# An antibody against a bacterial cyclic nucleotide-binding domain

The surface covered by this antibody Fv belonged to a bacterial cyclic nucleotide-binding domain-containing protein. It joined a largely looped N-terminal stretch, mixing charged and aromatic side chains, to a helical patch nearer the C-terminus.

Target sequence: MRRPDPDFTKYADFFDKKNIKEYKAGEYVFQKGDKGDCMFVVLDGQVEVVAEDRVLSVIEKGYIFGEMALIDSSPRSADVRALSDCTLASIDEYAFRFLVKRMPNFTLDILSVMANRLRSVNASLHLHH

Starting antibody: VH: QVQLQQPGAELVKPGASVKLSCKASGYTFEDSAIHWVKQRPGRGLEWIGRIFPFLGFLAYNEKFKSKATLQVDKPSSTAYMQLSSLTSEDSAVYYCARPEPEGDTLRFYWGQGTTLTVSS VL: QAVVTQESALTTSPGETVTLTCRSSTGAVTGSNYANWVQEKPDHLFTGLIGGTSNRAPGVPARFSGSLIGDKAALTITGGQTEDEAIYFCALLFGALRVFGGGTKLTVL

All structures were modelled, and every gain, loss or lack of change described here was estimated by computation, not measured. Numbering is sequential along each chain rather than by an antibody convention. Each round mutated the best design so far, the parent, which stayed the same unless a replacement is noted.

## Round 1: heavy-chain F52A and E102I

F52A with E102I was predicted to be severely damaging. Heavy-chain Phe52 had packed on target Phe14 and Phe98, whereas alanine reached only Phe14. Heavy-chain Glu102 had touched target Met103 and hydrogen-bonded to Asn105; isoleucine, lacking a polar side chain, kept neither contact. Either loss could have contributed.

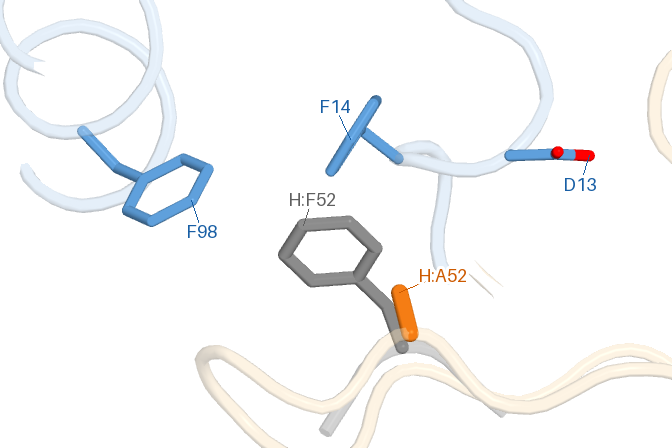
Heavy-chain F52A near target Asp13, Phe14 and Phe98, with the old side chain gray, the new orange and target residues blue. These views use one predicted model apiece and draw its polar contacts as dashes; the description keeps to bonds found in a majority of the models.

## Round 2: heavy-chain T28E, H35N and F54M, light-chain A96V

Together, T28E, H35N, F54M and A96V were predicted to impair binding greatly. In the parent, heavy-chain His35 hydrogen-bonded to target Asp13, Phe54 lay against Tyr94 and Phe98, and Thr28 grazed Arg102. Light-chain Ala96 rested on target Phe15. The variant could not be placed reliably, leaving the cause unresolved.

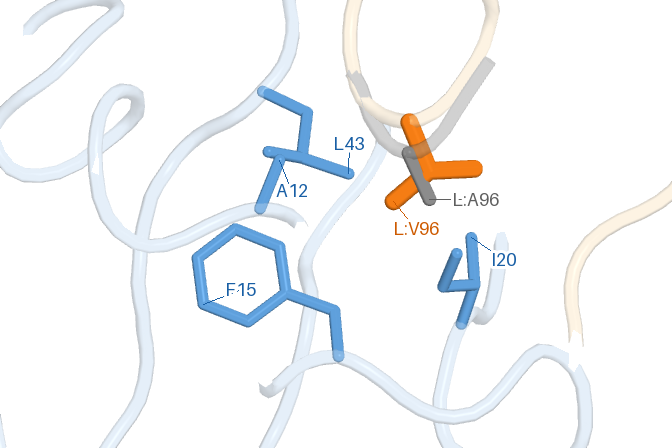
Light-chain A96V near target Ala12, Phe15, Ile20 and Leu43.

## Round 3: heavy-chain D31E, light-chain Y34D

The D31E and Y34D variant was far inferior by the score. Heavy-chain Asp31 had formed a salt bridge with target Arg102, and light-chain Tyr34 had covered Asp7, Thr9 and Lys10. No dependable model of the complex emerged, but exchanging a ring for a carboxylate beside target Asp7 plausibly sacrificed packing and added repulsion.

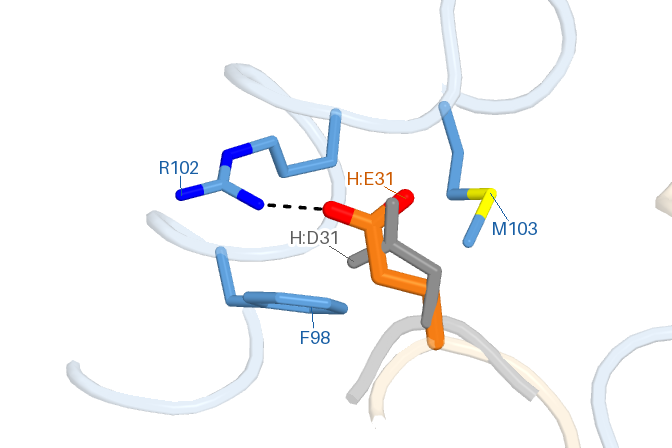
Heavy-chain D31E near target Phe98, Arg102 and Met103.

## Round 4: heavy-chain G103A, light-chain G95K

G103A and G95K were predicted to boost binding, and this variant became the parent. Light-chain Gly95 had only skimmed the target. Lysine, with its long stem and terminal amine, packed on target Leu43, Asp44 and Thr87 and hydrogen-bonded to Thr87. Heavy-chain Ala103 gained only faint contact with target Lys10 and Tyr11, making the lysine the likelier contributor, though it was not tested alone.

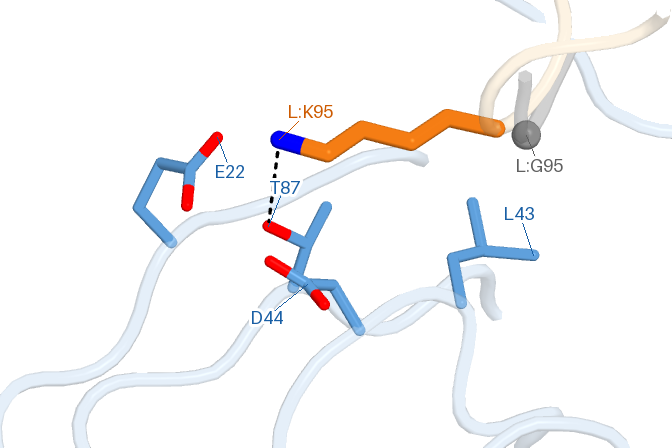
Light-chain G95K near target Glu22, Leu43, Asp44 and Thr87.

## Round 5: heavy-chain F52L and L58E

F52L with L58E was predicted to be advantageous, and both were carried forward. Heavy-chain Leu52 kept target Phe14 but gave up Phe98, suggesting that this ring contact was dispensable. Heavy-chain Glu58 preserved the backbone hydrogen bonds to target Asp16 and Lys17 and added a salt bridge to Lys17, replacing one from heavy-chain Glu62. Heavy-chain Lys65 also no longer sat near that lysine, perhaps easing repulsion.

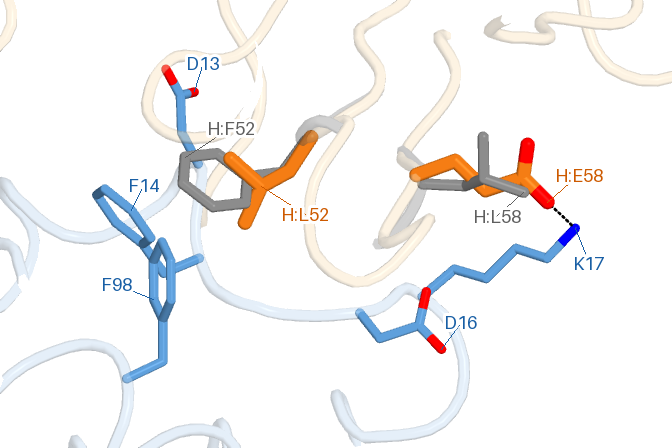
Heavy-chain L58E and F52L near target Asp13, Phe14, Asp16, Lys17 and Phe98.

## Round 6: heavy-chain F54Y and P99L, light-chain A96V and R98W

Combining F54Y, P99L, A96V and R98W was predicted to improve binding, giving a new parent. Heavy-chain Tyr54 added target Arg102 to its Phe98 contact. Light-chain Val96 spread from target Ala12 onto Phe15 and Ile20, a hydrophobic patch suited to its extra methyl groups. Heavy-chain Leu99, like proline, only brushed target Asp13, and light-chain Trp98 lost arginine's faint contact there. The credit could not be divided.

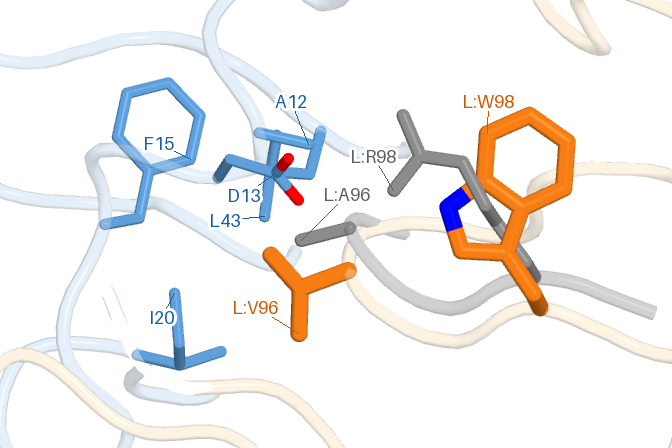
Light-chain A96V and R98W near target Ala12, Asp13, Phe15, Ile20 and Leu43.

## Round 7: heavy-chain D31S, light-chain Y34M

D31S and Y34M were predicted to diminish binding. Heavy-chain Ser31 reduced the salt bridge with target Arg102 to a hydrogen bond. Light-chain Met34 packed on target Asp7, Thr9 and Lys10 but lacked tyrosine's hydrogen bonds to Thr9 and the Lys10 backbone. Packing alone apparently did not compensate for the weakened polar contacts.

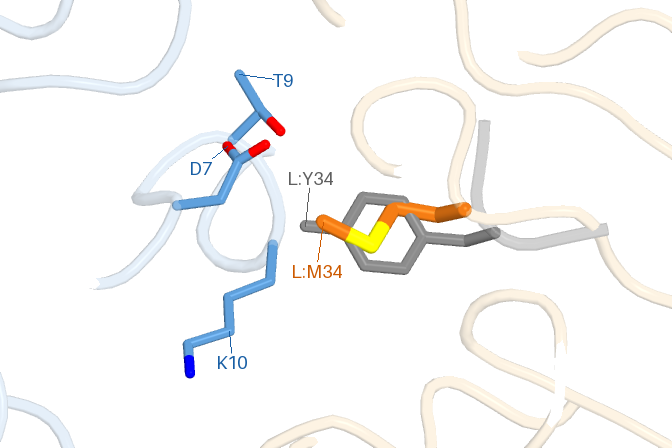
Light-chain Y34M near target Asp7, Thr9 and Lys10.

## Round 8: heavy-chain Y54F and E102D

Y54F with E102D was predicted to be tolerated, without displacing the parent. Heavy-chain Phe54 held target Phe98 but lost Arg102. Heavy-chain Asp102, shorter than the glutamate that had hydrogen-bonded to target Asn105, packed on Met103 and Asn105 and bonded to the backbone of Asn105 and Phe106. Either acid seemed to suit this site.

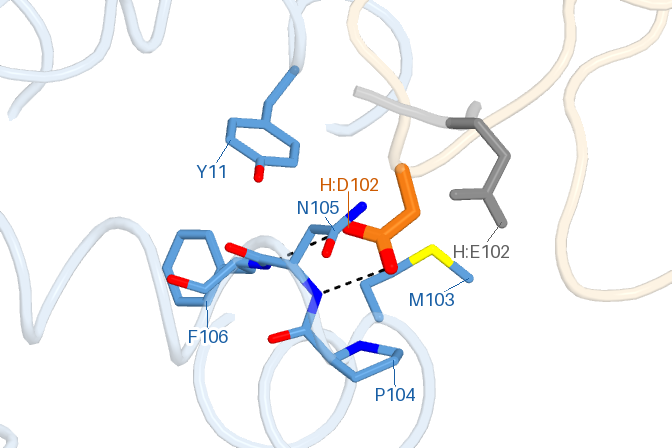
Heavy-chain E102D near target Tyr11, Met103, Pro104, Asn105 and Phe106.

## Round 9: heavy-chain A33Y, R50I and L52W, light-chain S32K

The set of A33Y, R50I, L52W and S32K was predicted to be highly damaging. Heavy-chain Arg50 had paired with target Asp13 and hydrogen-bonded to the backbone of Ala12, Asp13 and Phe15. Heavy-chain Ala33 and Leu52 had packed on target Asp13 and Phe14 respectively, and light-chain Ser32 had bonded to Asp7. The variant's placement was uncertain, but removing the charge while adding large rings may have spoiled the fit around target Asp13.

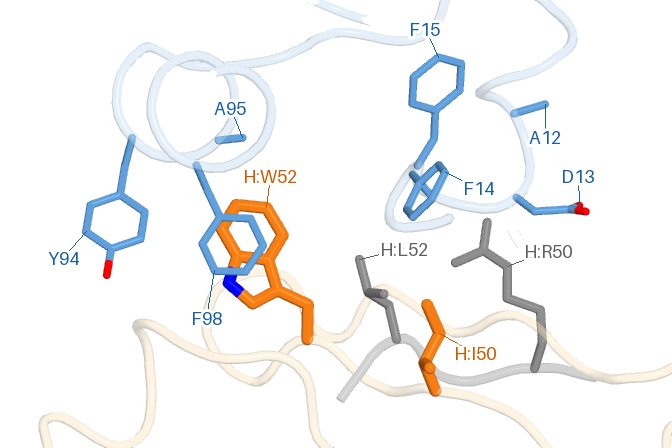
Heavy-chain L52W and R50I near target Ala12, Asp13, Phe14, Phe15, Tyr94, Ala95 and Phe98.

## Round 10: heavy-chain R50K and F57E

By the score, R50K with F57E was inferior to the parent. Heavy-chain Lys50 still hydrogen-bonded to the target Asp13 backbone but lacked the salt bridge. Heavy-chain Phe57 had packed on target Phe14, Phe15, Asp16 and Ala95; glutamate abandoned these contacts and put a like charge beside Asp16, probably a poor exchange.

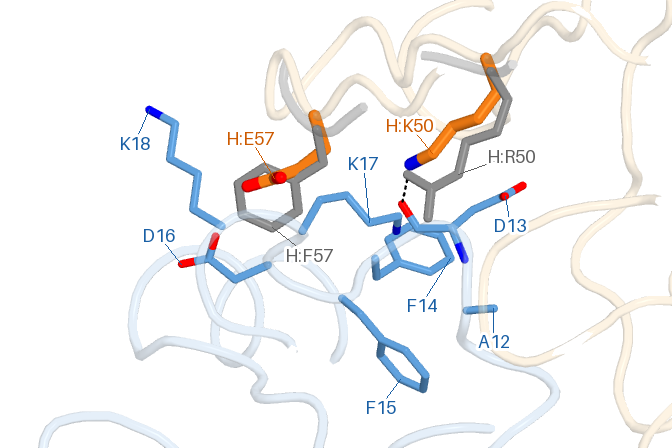
Heavy-chain F57E and R50K near the target stretch from Ala12 to Lys18.

## Round 11: heavy-chain Y54F and L99M

Y54F and L99M left predicted binding essentially unchanged. Heavy-chain Phe54 again lost target Arg102, while Met99 packed on Asp13, which leucine had only brushed. This repeated neutral result suggested that the tyrosine hydroxyl mattered little.

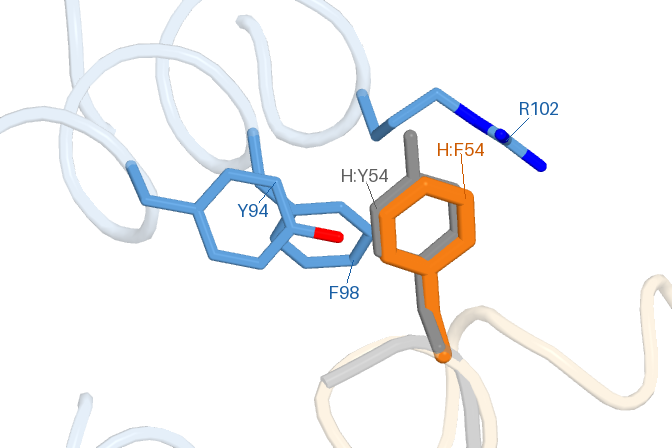
Heavy-chain Y54F near target Tyr94, Phe98 and Arg102.

## Round 12: heavy-chain T28N, light-chain Y34P

T28N with Y34P was predicted to impair binding. Heavy-chain Asn28 stayed as marginal to target Arg102 as threonine had been. Light-chain Pro34 lost all of tyrosine's packing and hydrogen bonding with target Thr9 and Lys10, the more probable source of the decline.

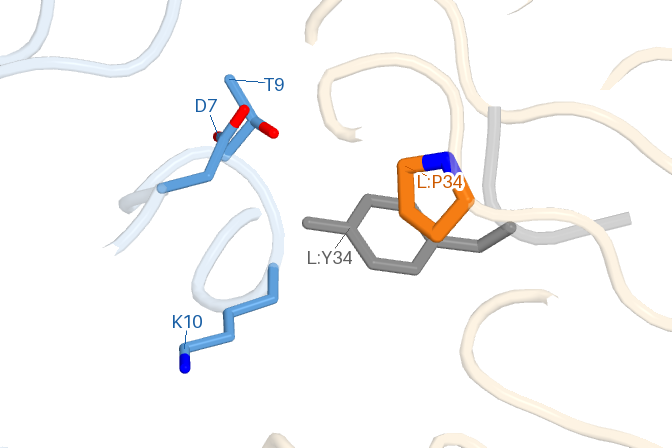
Light-chain Y34P near target Asp7, Thr9 and Lys10.

## Round 13: heavy-chain L55I and A103L

L55I and A103L were predicted to be tolerated, with no clear gain. Heavy-chain Ile55 retained target Tyr94 and Phe98 but released Ala95, so either aliphatic shape appeared adequate against these rings. Heavy-chain Leu103 lost only alanine's slight contacts with target Lys10 and Asn105.

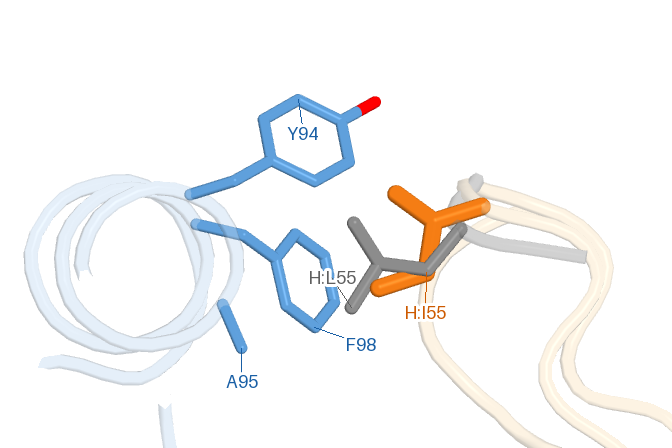
Heavy-chain L55I near target Tyr94, Ala95 and Phe98.

## Round 14: heavy-chain R50K and A103D

R50K with A103D was about level with the parent by the score. This time heavy-chain Lys50 kept the salt bridge to target Asp13 and a hydrogen bond to the Ala12 backbone, while Asp103 merely grazed Asn105. Heavy-chain Glu58 lost its backbone bonds without evident penalty. Lysine could thus apparently stand in for arginine, pointing to F57E as the larger problem in round 10.

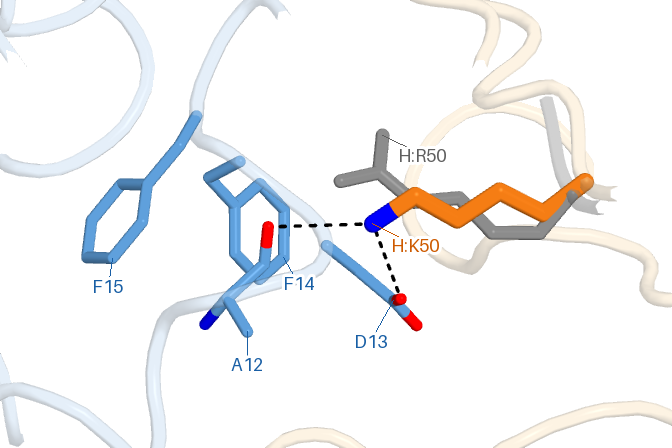
Heavy-chain R50K near target Ala12, Asp13, Phe14 and Phe15.

## Round 15: heavy-chain F57L and L99R

F57L and L99R were predicted to diminish binding. Heavy-chain Leu57 kept target Phe14 and Asp16 but missed Phe15 and Ala95, and light-chain Lys95 lost a salt bridge to target Glu22. Heavy-chain Arg99 gained one to target Asp13, yet that aspartate already had a cationic partner, so another may have offered little in return.

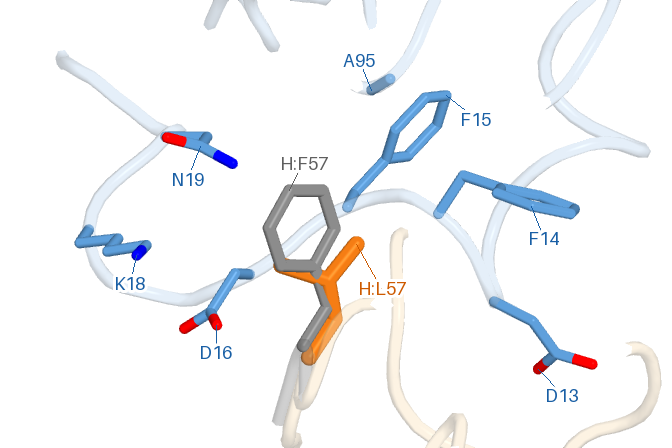
Heavy-chain F57L near target Asp13, Phe14, Phe15, Asp16, Lys18, Asn19 and Ala95.

## Round 16: heavy-chain R50L and Y54N

R50L with Y54N was predicted to be damaging. Heavy-chain Leu50 could supply neither arginine's salt bridge to target Asp13 nor its hydrogen bonds to the surrounding backbone. Heavy-chain Asn54 kept target Phe98 but lost Arg102. Since losing that Arg102 contact had been tolerated before, the missing charge seemed the likelier cause, though the missing ring may also have mattered.

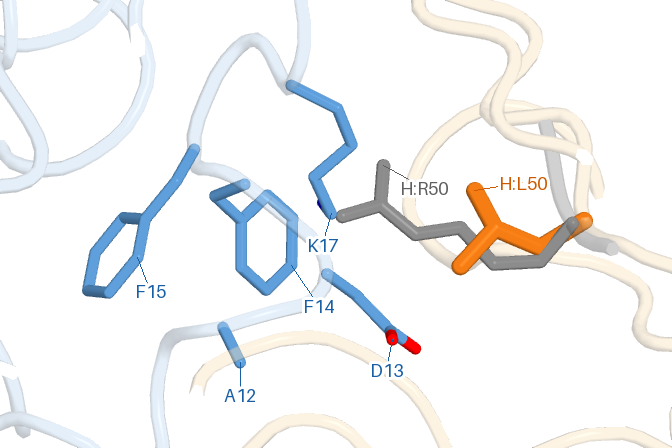
Heavy-chain R50L near target Ala12, Asp13, Phe14, Phe15 and Lys17.

## The resulting design

The round 6 design was the best overall, far superior to the start by the score and with a confidently modelled interface. It carried heavy-chain F52L, F54Y, L58E, P99L and G103A, and light-chain G95K, A96V and R98W.

Final antibody: VH: QVQLQQPGAELVKPGASVKLSCKASGYTFEDSAIHWVKQRPGRGLEWIGRILPYLGFEAYNEKFKSKATLQVDKPSSTAYMQLSSLTSEDSAVYYCARLEPEADTLRFYWGQGTTLTVSS VL: QAVVTQESALTTSPGETVTLTCRSSTGAVTGSNYANWVQEKPDHLFTGLIGGTSNRAPGVPARFSGSLIGDKAALTITGGQTEDEAIYFCALLFKVLWVFGGGTKLTVL

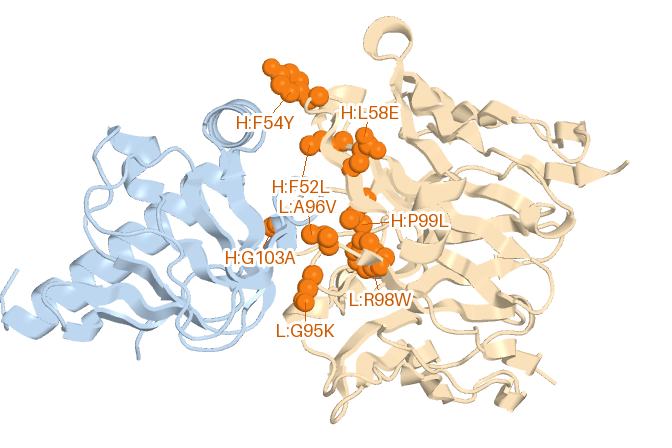
The whole final complex, with the target pale blue, the antibody pale orange and side chains that differ from the start as orange spheres.

## What the predictions favored

Although mutations always came in groups, the predictions consistently favored a positive charge at heavy-chain 50, meeting target Asp13 alongside heavy-chain His35. On the hydrophobic surface formed by target Phe14, Tyr94, Ala95 and Phe98, they favored heavy-chain Leu52 and Phe57, an aromatic ring at 54 and leucine or isoleucine at 55. Heavy-chain acids at 31, 58 and 102 complemented target Arg102, Lys17 and Asn105 respectively.

The preferred light chain offered Tyr34 to target Thr9 and Lys10, Lys95 to Glu22, Asp44 and Thr87, and Val96 to Ala12, Phe15 and Ile20. The predictions argued against a nonpolar residue at heavy-chain 50, a smaller or acidic one at heavy-chain 57, and replacing light-chain Tyr34.